Scientist: The target is a Rap1a immunity protein domain-containing protein from unclassified Hydrogenophilales, possibly just one domain of it, and the binder is a nanobody.

The target sequence is: MNIIKKTIAAIVIAAASMPTQAEFVTGNQLANDLRERAKYETGNGGLTYGAISSSGFISGVADFANDGKHVCFPEATTSGQVNAVVTKYVLDNPQDWNESAVDLVYMAIREAFPCKKKGAK

The starting nanobody is: QVQLVETGGGLVQPGGSLKLSCAASGSTKFLGVRGWYRQAPGKQRELVATMYFDDPANSEDSVKGRFTISRDNAKNTVYLQMNSLKPEDTAVYYCNARPLFSREQQYWGQGTQVTVSS

Where is the site?

Colleague: It combines target helices, including D96, D103, Y106 and R110, with loops around Q21, H70 and E99. Numbering is sequential along each chain and follows no antibody scheme. Every structure and binding outcome here comes from computation rather than experiment.

Scientist: Can F30->A in CDR1, with F53->L in CDR2, be regarded as beneficial for engaging the target?

Colleague: No, the pair is predicted to be inconsequential, so the starting design stays. Binder F30 lies against target D96, E99, D103, L104 and M107, whereas alanine reaches only E99. Binder K29 also loses its hydrogen bond to target Y89 and salt bridge to D96. Meanwhile, binder L53 keeps target Y106 and R110 and adds H70 and M107, so the mutations may offset each other.

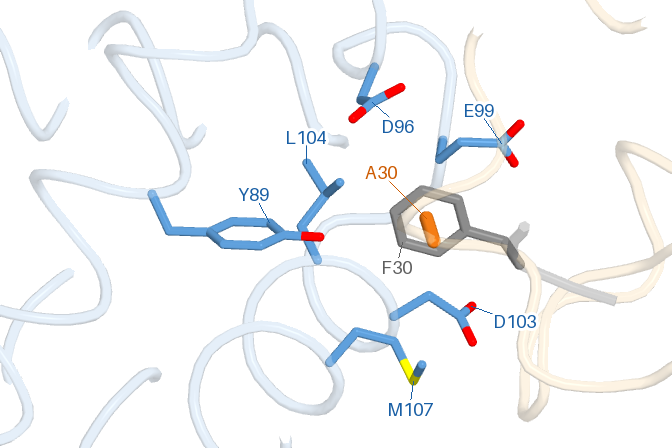
F30->A, with the old side chain gray, the new one orange, and target residues including D96, E99 and M107 blue. In every panel, a dashed line is a polar contact in that particular model; the text goes by what most predictions agree on, which may be fewer bonds.

Scientist: Would you expect F101->R with S102->N, both in CDR3, to destabilise the complex?

Colleague: Yes, the complex is likely destabilised. The binder's F101 ring rests against target F64, V102, D103 and Y106. Arginine keeps only V102 and the backbone hydrogen bond to D103, and binder N102 loses the backbone bond that serine makes to D103. A charge probably suits this largely hydrophobic patch poorly, though either mutation could contribute.

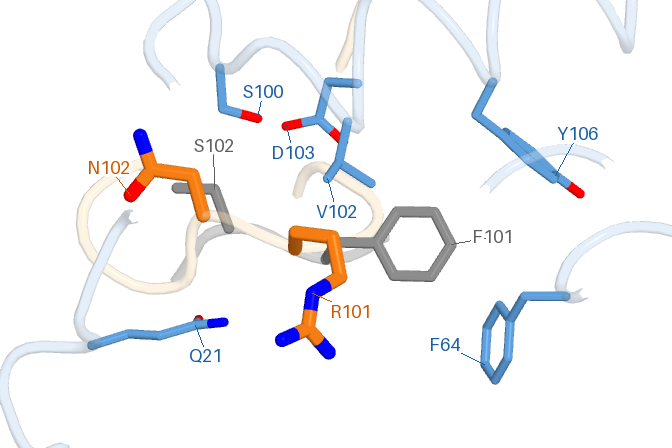
F101->R and S102->N beside target F64, V102, D103 and Y106.

Scientist: Predict the outcome of L100->M on complex formation.

Colleague: Complex formation is predicted to be favoured, making this the best design so far. Methionine preserves this CDR3 position's contact with target Y106, and its backbone now hydrogen-bonds to target D103. The backbone of binder R103 also gains a bond to target Q21. The flexible, unbranched side chain may let the loop settle more comfortably.

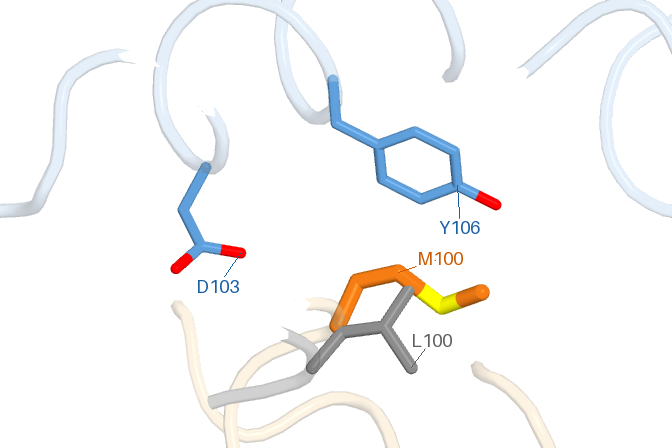
L100->M beside target D103 and Y106.

Scientist: With M100 carried forward, can you tell me whether F101->R with R103->K damages the interface?

Colleague: Yes, binding is predicted to suffer greatly. Of the ring's target partners, arginine retains only V102, and binder K103 merely grazes target Q21. The backbone bonds from binder positions 100 to 102 to target D103 all disappear, suggesting that the pair unseats the loop.

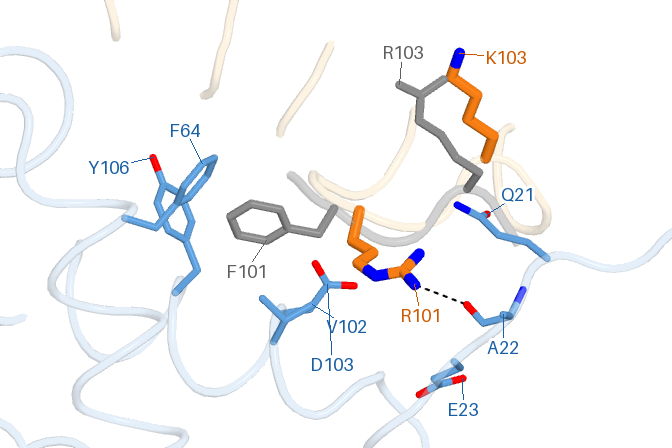
F101->R and R103->K beside target Q21, F64, D103 and Y106.

Scientist: Can F53->L with Q105->R be regarded as beneficial?

Colleague: Yes, the pair is predicted to be beneficial, and both join the best design so far. In CDR3, binder Q105 only brushes target N98 and E99. The longer, positive arginine forms a salt bridge with target E23, bonds to the N98 backbone and lies along E99 and S100, plausibly suiting this acidic region. Binder L53 trades target M107 for H70, while binder D55 switches its salt bridge from target R110 to K69. Neither mutation can take sole credit.

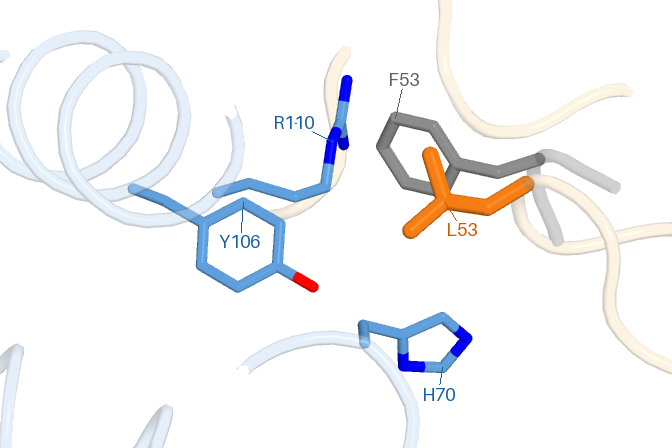
F53->L beside target H70, Y106 and R110, with the old binder laid onto the new pose.

Scientist: Would you expect D55->F with R103->T to destabilise that complex?

Colleague: Yes, it is expected to be less stable. In CDR2, phenylalanine still touches target K69 and H70 but cannot reproduce aspartate's salt bridge and hydrogen bond. Binder T103 gives up arginine's contact with target Q21, and binder R105 loses its bridge to target E23. These lost polar interactions may explain the decline.

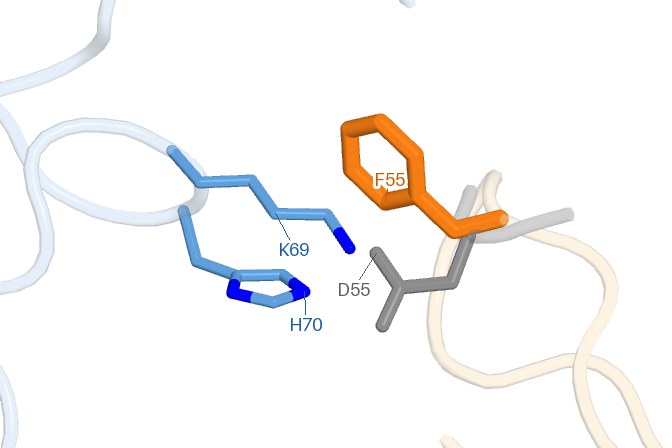
D55->F beside target K69 and H70.

Scientist: What do you predict for complex formation with E104->D?

Colleague: It is predicted to be essentially unaffected, and the mutation is not kept. Binder E104, in CDR3, sits near target E23, another negative charge. The shorter aspartate only skims target P19 and Q21, so it may ease repulsion without gaining a firm contact.

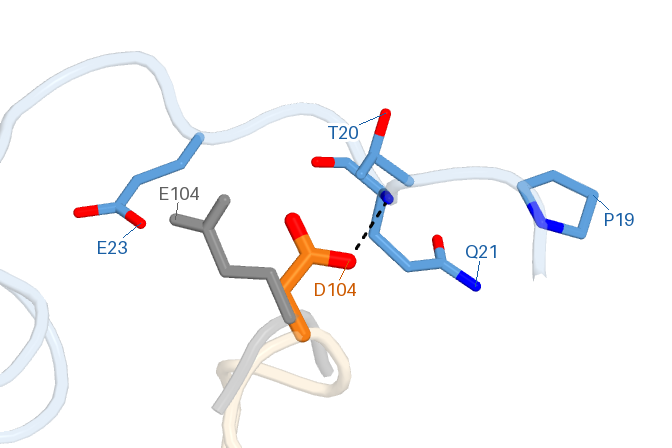
E104->D beside target P19, T20, Q21 and E23.

Scientist: Can you tell me whether L53->E with R105->N damages the interface?

Colleague: Yes, predicted binding suffers. Binder E53 gains a salt bridge to target R110 but gives up leucine's packing against H70, Y106 and R110. Binder N105, short and neutral, loses the bridge to target E23 and the bond to N98. The new charge pair apparently cannot cover those losses.

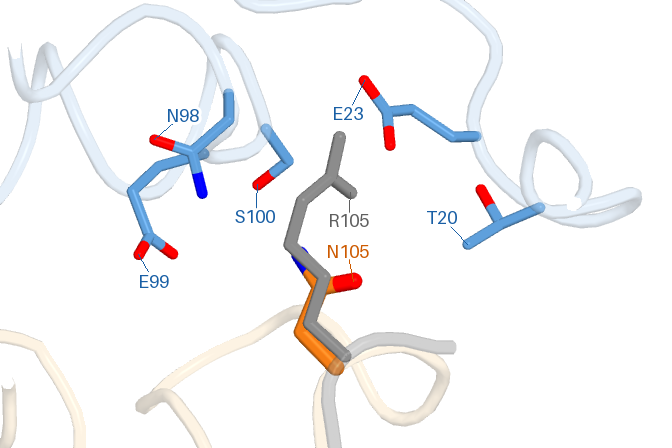
R105->N beside target E23, N98, E99 and S100.

Scientist: Can P99->K, in CDR3, be regarded as beneficial?

Colleague: No, it is predicted to be detrimental. Proline rests against target D103, and lysine forms salt bridges with target E99 and D103. However, binder M100, F101 and S102 all lose their backbone bonds to D103. Proline's rigid ring probably holds the loop in a shape that matters more than the added attraction.

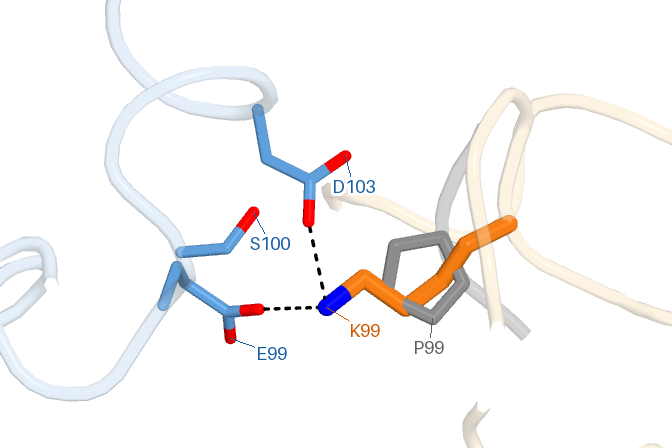
P99->K beside target E99, S100 and D103.

Scientist: Would you expect F30->I to destabilise the complex?

Colleague: Yes, a large destabilisation is predicted. Isoleucine touches the same target residues as phenylalanine, so its partners alone don't explain this. Elsewhere, binder K29 loses its bonds to target Y89 and D96 and pairs with E111, and binder D55 loses its bridge to target K69. A branched side chain may sit differently from a flat ring, shifting the binder.

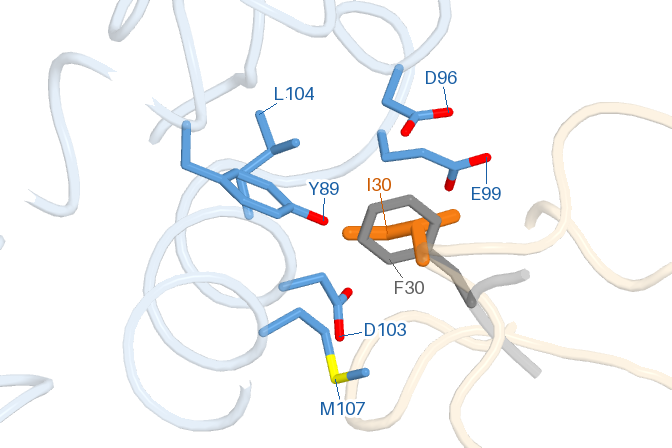
F30->I beside target D96, E99, L104 and M107.

Scientist: Predict the outcome of F30->L with E104->R.

Colleague: Complex formation is predicted to be strongly disfavoured. Binder R104 turns the repulsion with target E23 into a salt bridge, but binder R105 loses its own bridge there. Binder L30 no longer reaches target D103, and binder K29 again swaps its Y89 and D96 bonds for E111. The charge reversal may simply relocate an interaction while CDR1 is disturbed.

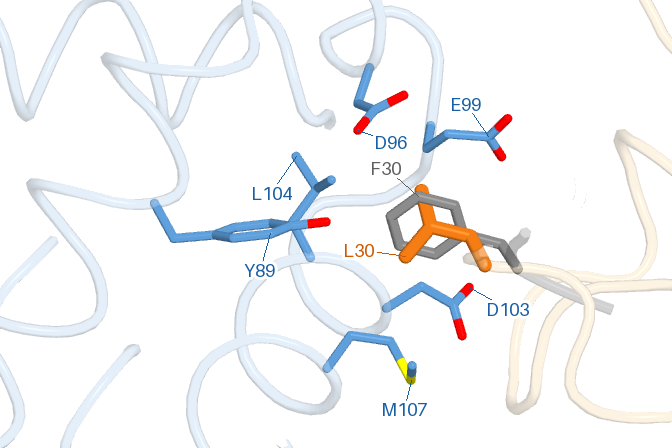
F30->L beside target Y89, D96, D103 and M107.

Scientist: Can you tell me whether S102->K with E104->D damages the interface?

Colleague: No, the pair is predicted to benefit binding, and both enter the best design so far. Binder K102 keeps serine's backbone bond to target D103, stretches along E23 and S100, and hydrogen-bonds to the Q21 backbone. Binder D104 now nestles against target T20 and Q21, and binder F101, R103 and D104 all gain bonds to Q21, although F101 leaves target F64. Since E104->D alone is neutral, the gain probably needs the lysine, perhaps in cooperation with aspartate.

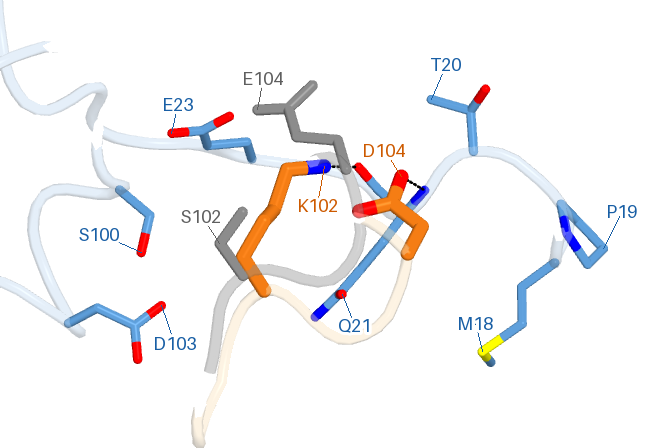
S102->K and E104->D beside target T20, Q21, E23 and D103.

Scientist: Can F30->P with D55->I be regarded as beneficial?

Colleague: No, the pair is predicted to be highly detrimental. The binder cannot be placed reliably, so its new contacts are unknown. Chemically, the mutations remove the CDR1 ring and the carboxylate that engages target K69 and H70, and proline also restricts the backbone.

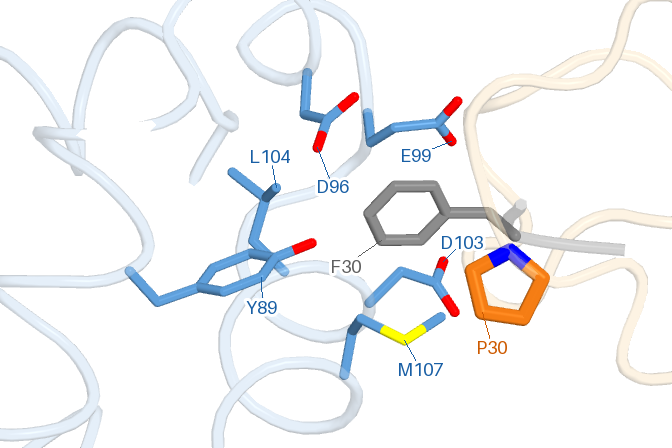
F30->P beside target D96, E99 and M107, with the variant laid onto the earlier design's pose.

Scientist: Would you expect F30->G with R103->P to destabilise the complex?

Colleague: Yes, severe destabilisation is expected, again with no trustworthy arrangement to read contacts from. Glycine has no side chain to replace the ring, and proline could distort CDR3 where the binder's R103 backbone bonds to target Q21, but those reasons are inferences.

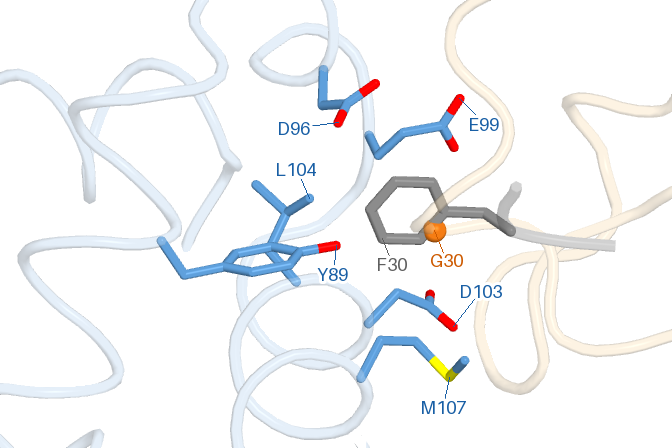
F30->G beside target D96, E99, L104 and M107.

Scientist: What outcome do you predict for L53->D with D55->T?

Colleague: Complex formation is predicted to be disfavoured. Binder D53 still touches target H70 and forms a salt bridge with R110, but loses Y106. Binder T55 retains the hydrogen bond to target H70 without the bridge to K69. As in the round with E53, pairing with R110 seems insufficient to offset the accompanying losses.

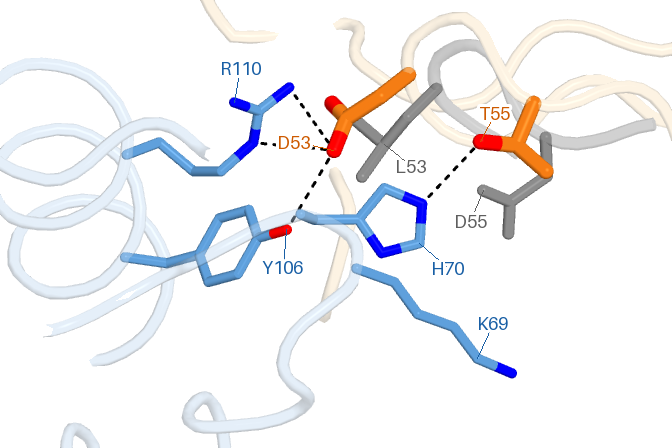
L53->D and D55->T beside target K69, H70, Y106 and R110.

Scientist: Can you tell me whether K29->A with R103->V damages the interface?

Colleague: Yes, modelled binding suffers badly. Alanine still touches target Y89 but lacks the amino group that bonds to Y89 and D96, and neighbouring binder F30 loses target D103, L104 and M107. Binder V103 preserves the backbone bond to target Q21. That points toward the lysine's loss, although this round doesn't isolate it.

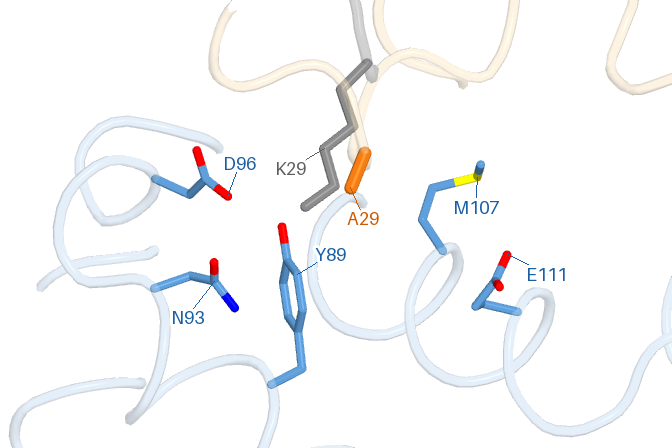
K29->A beside target Y89, N93 and D96.

Scientist: Can K102->R be regarded as beneficial?

Colleague: No, it is predicted to be detrimental. Arginine keeps lysine's interactions with target Q21, E23, S100 and D103, and adds a salt bridge to E23 and a bond to the A22 backbone. The contacts don't explain the decline.

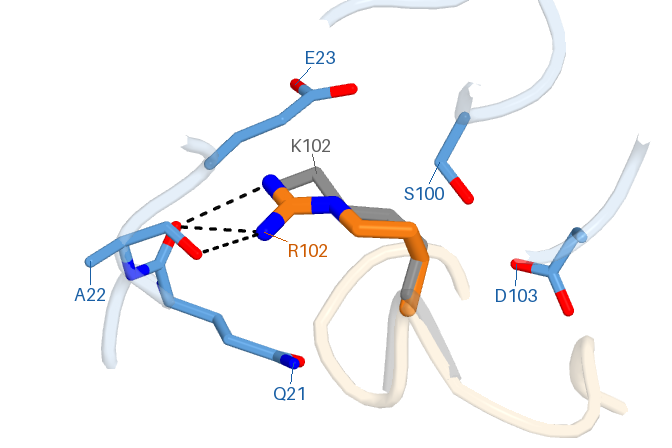
K102->R beside target Q21, A22, E23 and S100.

Scientist: Would you expect F30->N to destabilise the complex?

Colleague: Yes, it is predicted to be far less stable. Asparagine keeps target E99 and M107 but loses D96, D103 and L104, while binder K29 exchanges its bonds to target Y89 and D96 for N93. A small polar amide seems a poor substitute for the ring, though size alone cannot be the reason, given the neutral round containing alanine.

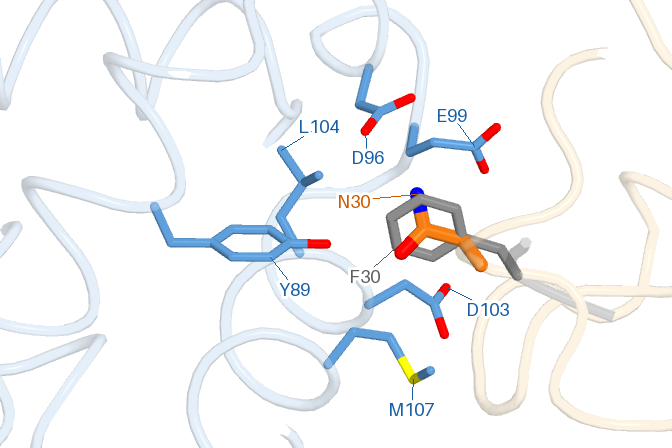
F30->N beside target D96, E99, L104 and M107.

Scientist: Predict the outcome of F30->I with F101->I.

Colleague: Complex formation is predicted to be disfavoured. Binder I30 loses target M107, and binder K29 again trades its Y89 and D96 bonds for E111. Binder I101 keeps target V102, D103 and Y106 but drops the backbone bond to Q21. The decline is milder than with F30->I alone, but the parent design differs, so I101 cannot be called a rescue.

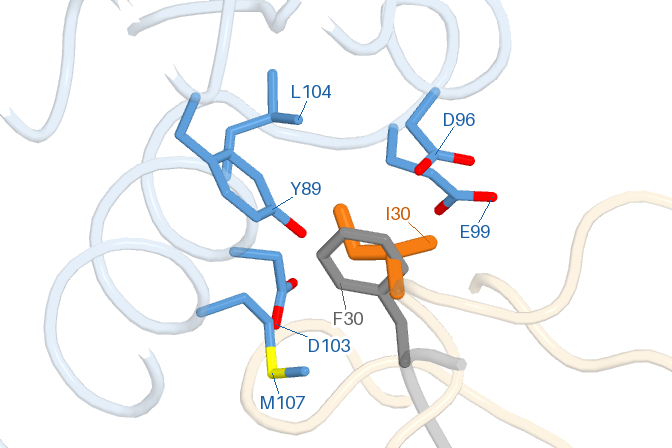
F30->I beside target Y89, D96, L104 and M107.

Scientist: Which design is best overall?

Colleague: The one carrying F53->L, L100->M, S102->K, E104->D and Q105->R. Its predicted binding is far better than the starting design's, and its interface is modelled with confidence.

Its sequence is: QVQLVETGGGLVQPGGSLKLSCAASGSTKFLGVRGWYRQAPGKQRELVATMYLDDPANSEDSVKGRFTISRDNAKNTVYLQMNSLKPEDTAVYYCNARPMFKRDRQYWGQGTQVTVSS

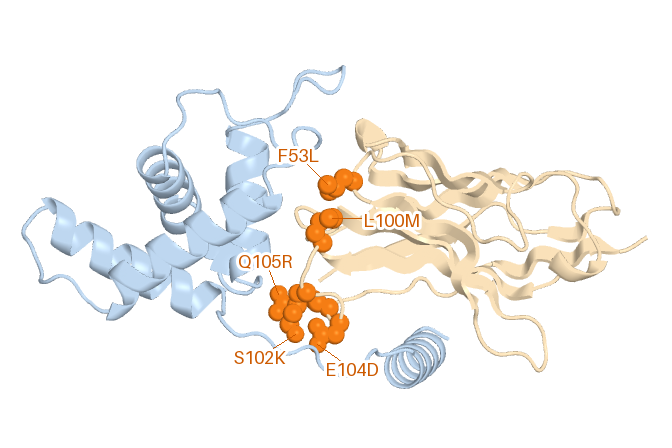
The whole final complex, with the target pale blue, the binder pale orange and side chains that differ from the start as orange spheres.

Scientist: What does this target want from a binder?

Colleague: In CDR1, the predictions favour lysine at 29, bonded to target Y89 and D96, and phenylalanine at 30, against target L104, M107 and the nearby acids. In CDR2, they favour hydrophobic leucine at 53, against target H70, Y106 and R110, and aspartate at 55 for target K69 and H70.

In CDR3, they favour a backbone that hydrogen-bonds to target D103 and Q21, with proline at 99 and with methionine at 100 and phenylalanine at 101 against target Y106. Lysine at 102 together with aspartate at 104 suits the target's Q21 loop. Arginine at 105 suits the acidic surface, where in the final design it bonds to target N98 and pairs with E99.

They argue against replacing binder F30, which fares worse in every round except the one pairing alanine with F53->L. Acids at 53 and arginine at 101 also look unfavourable, though each appears only alongside another mutation. Finally, they discourage adding salt bridges for their own sake, since P99->K and K102->R each gain charge pairing and still weaken predicted binding.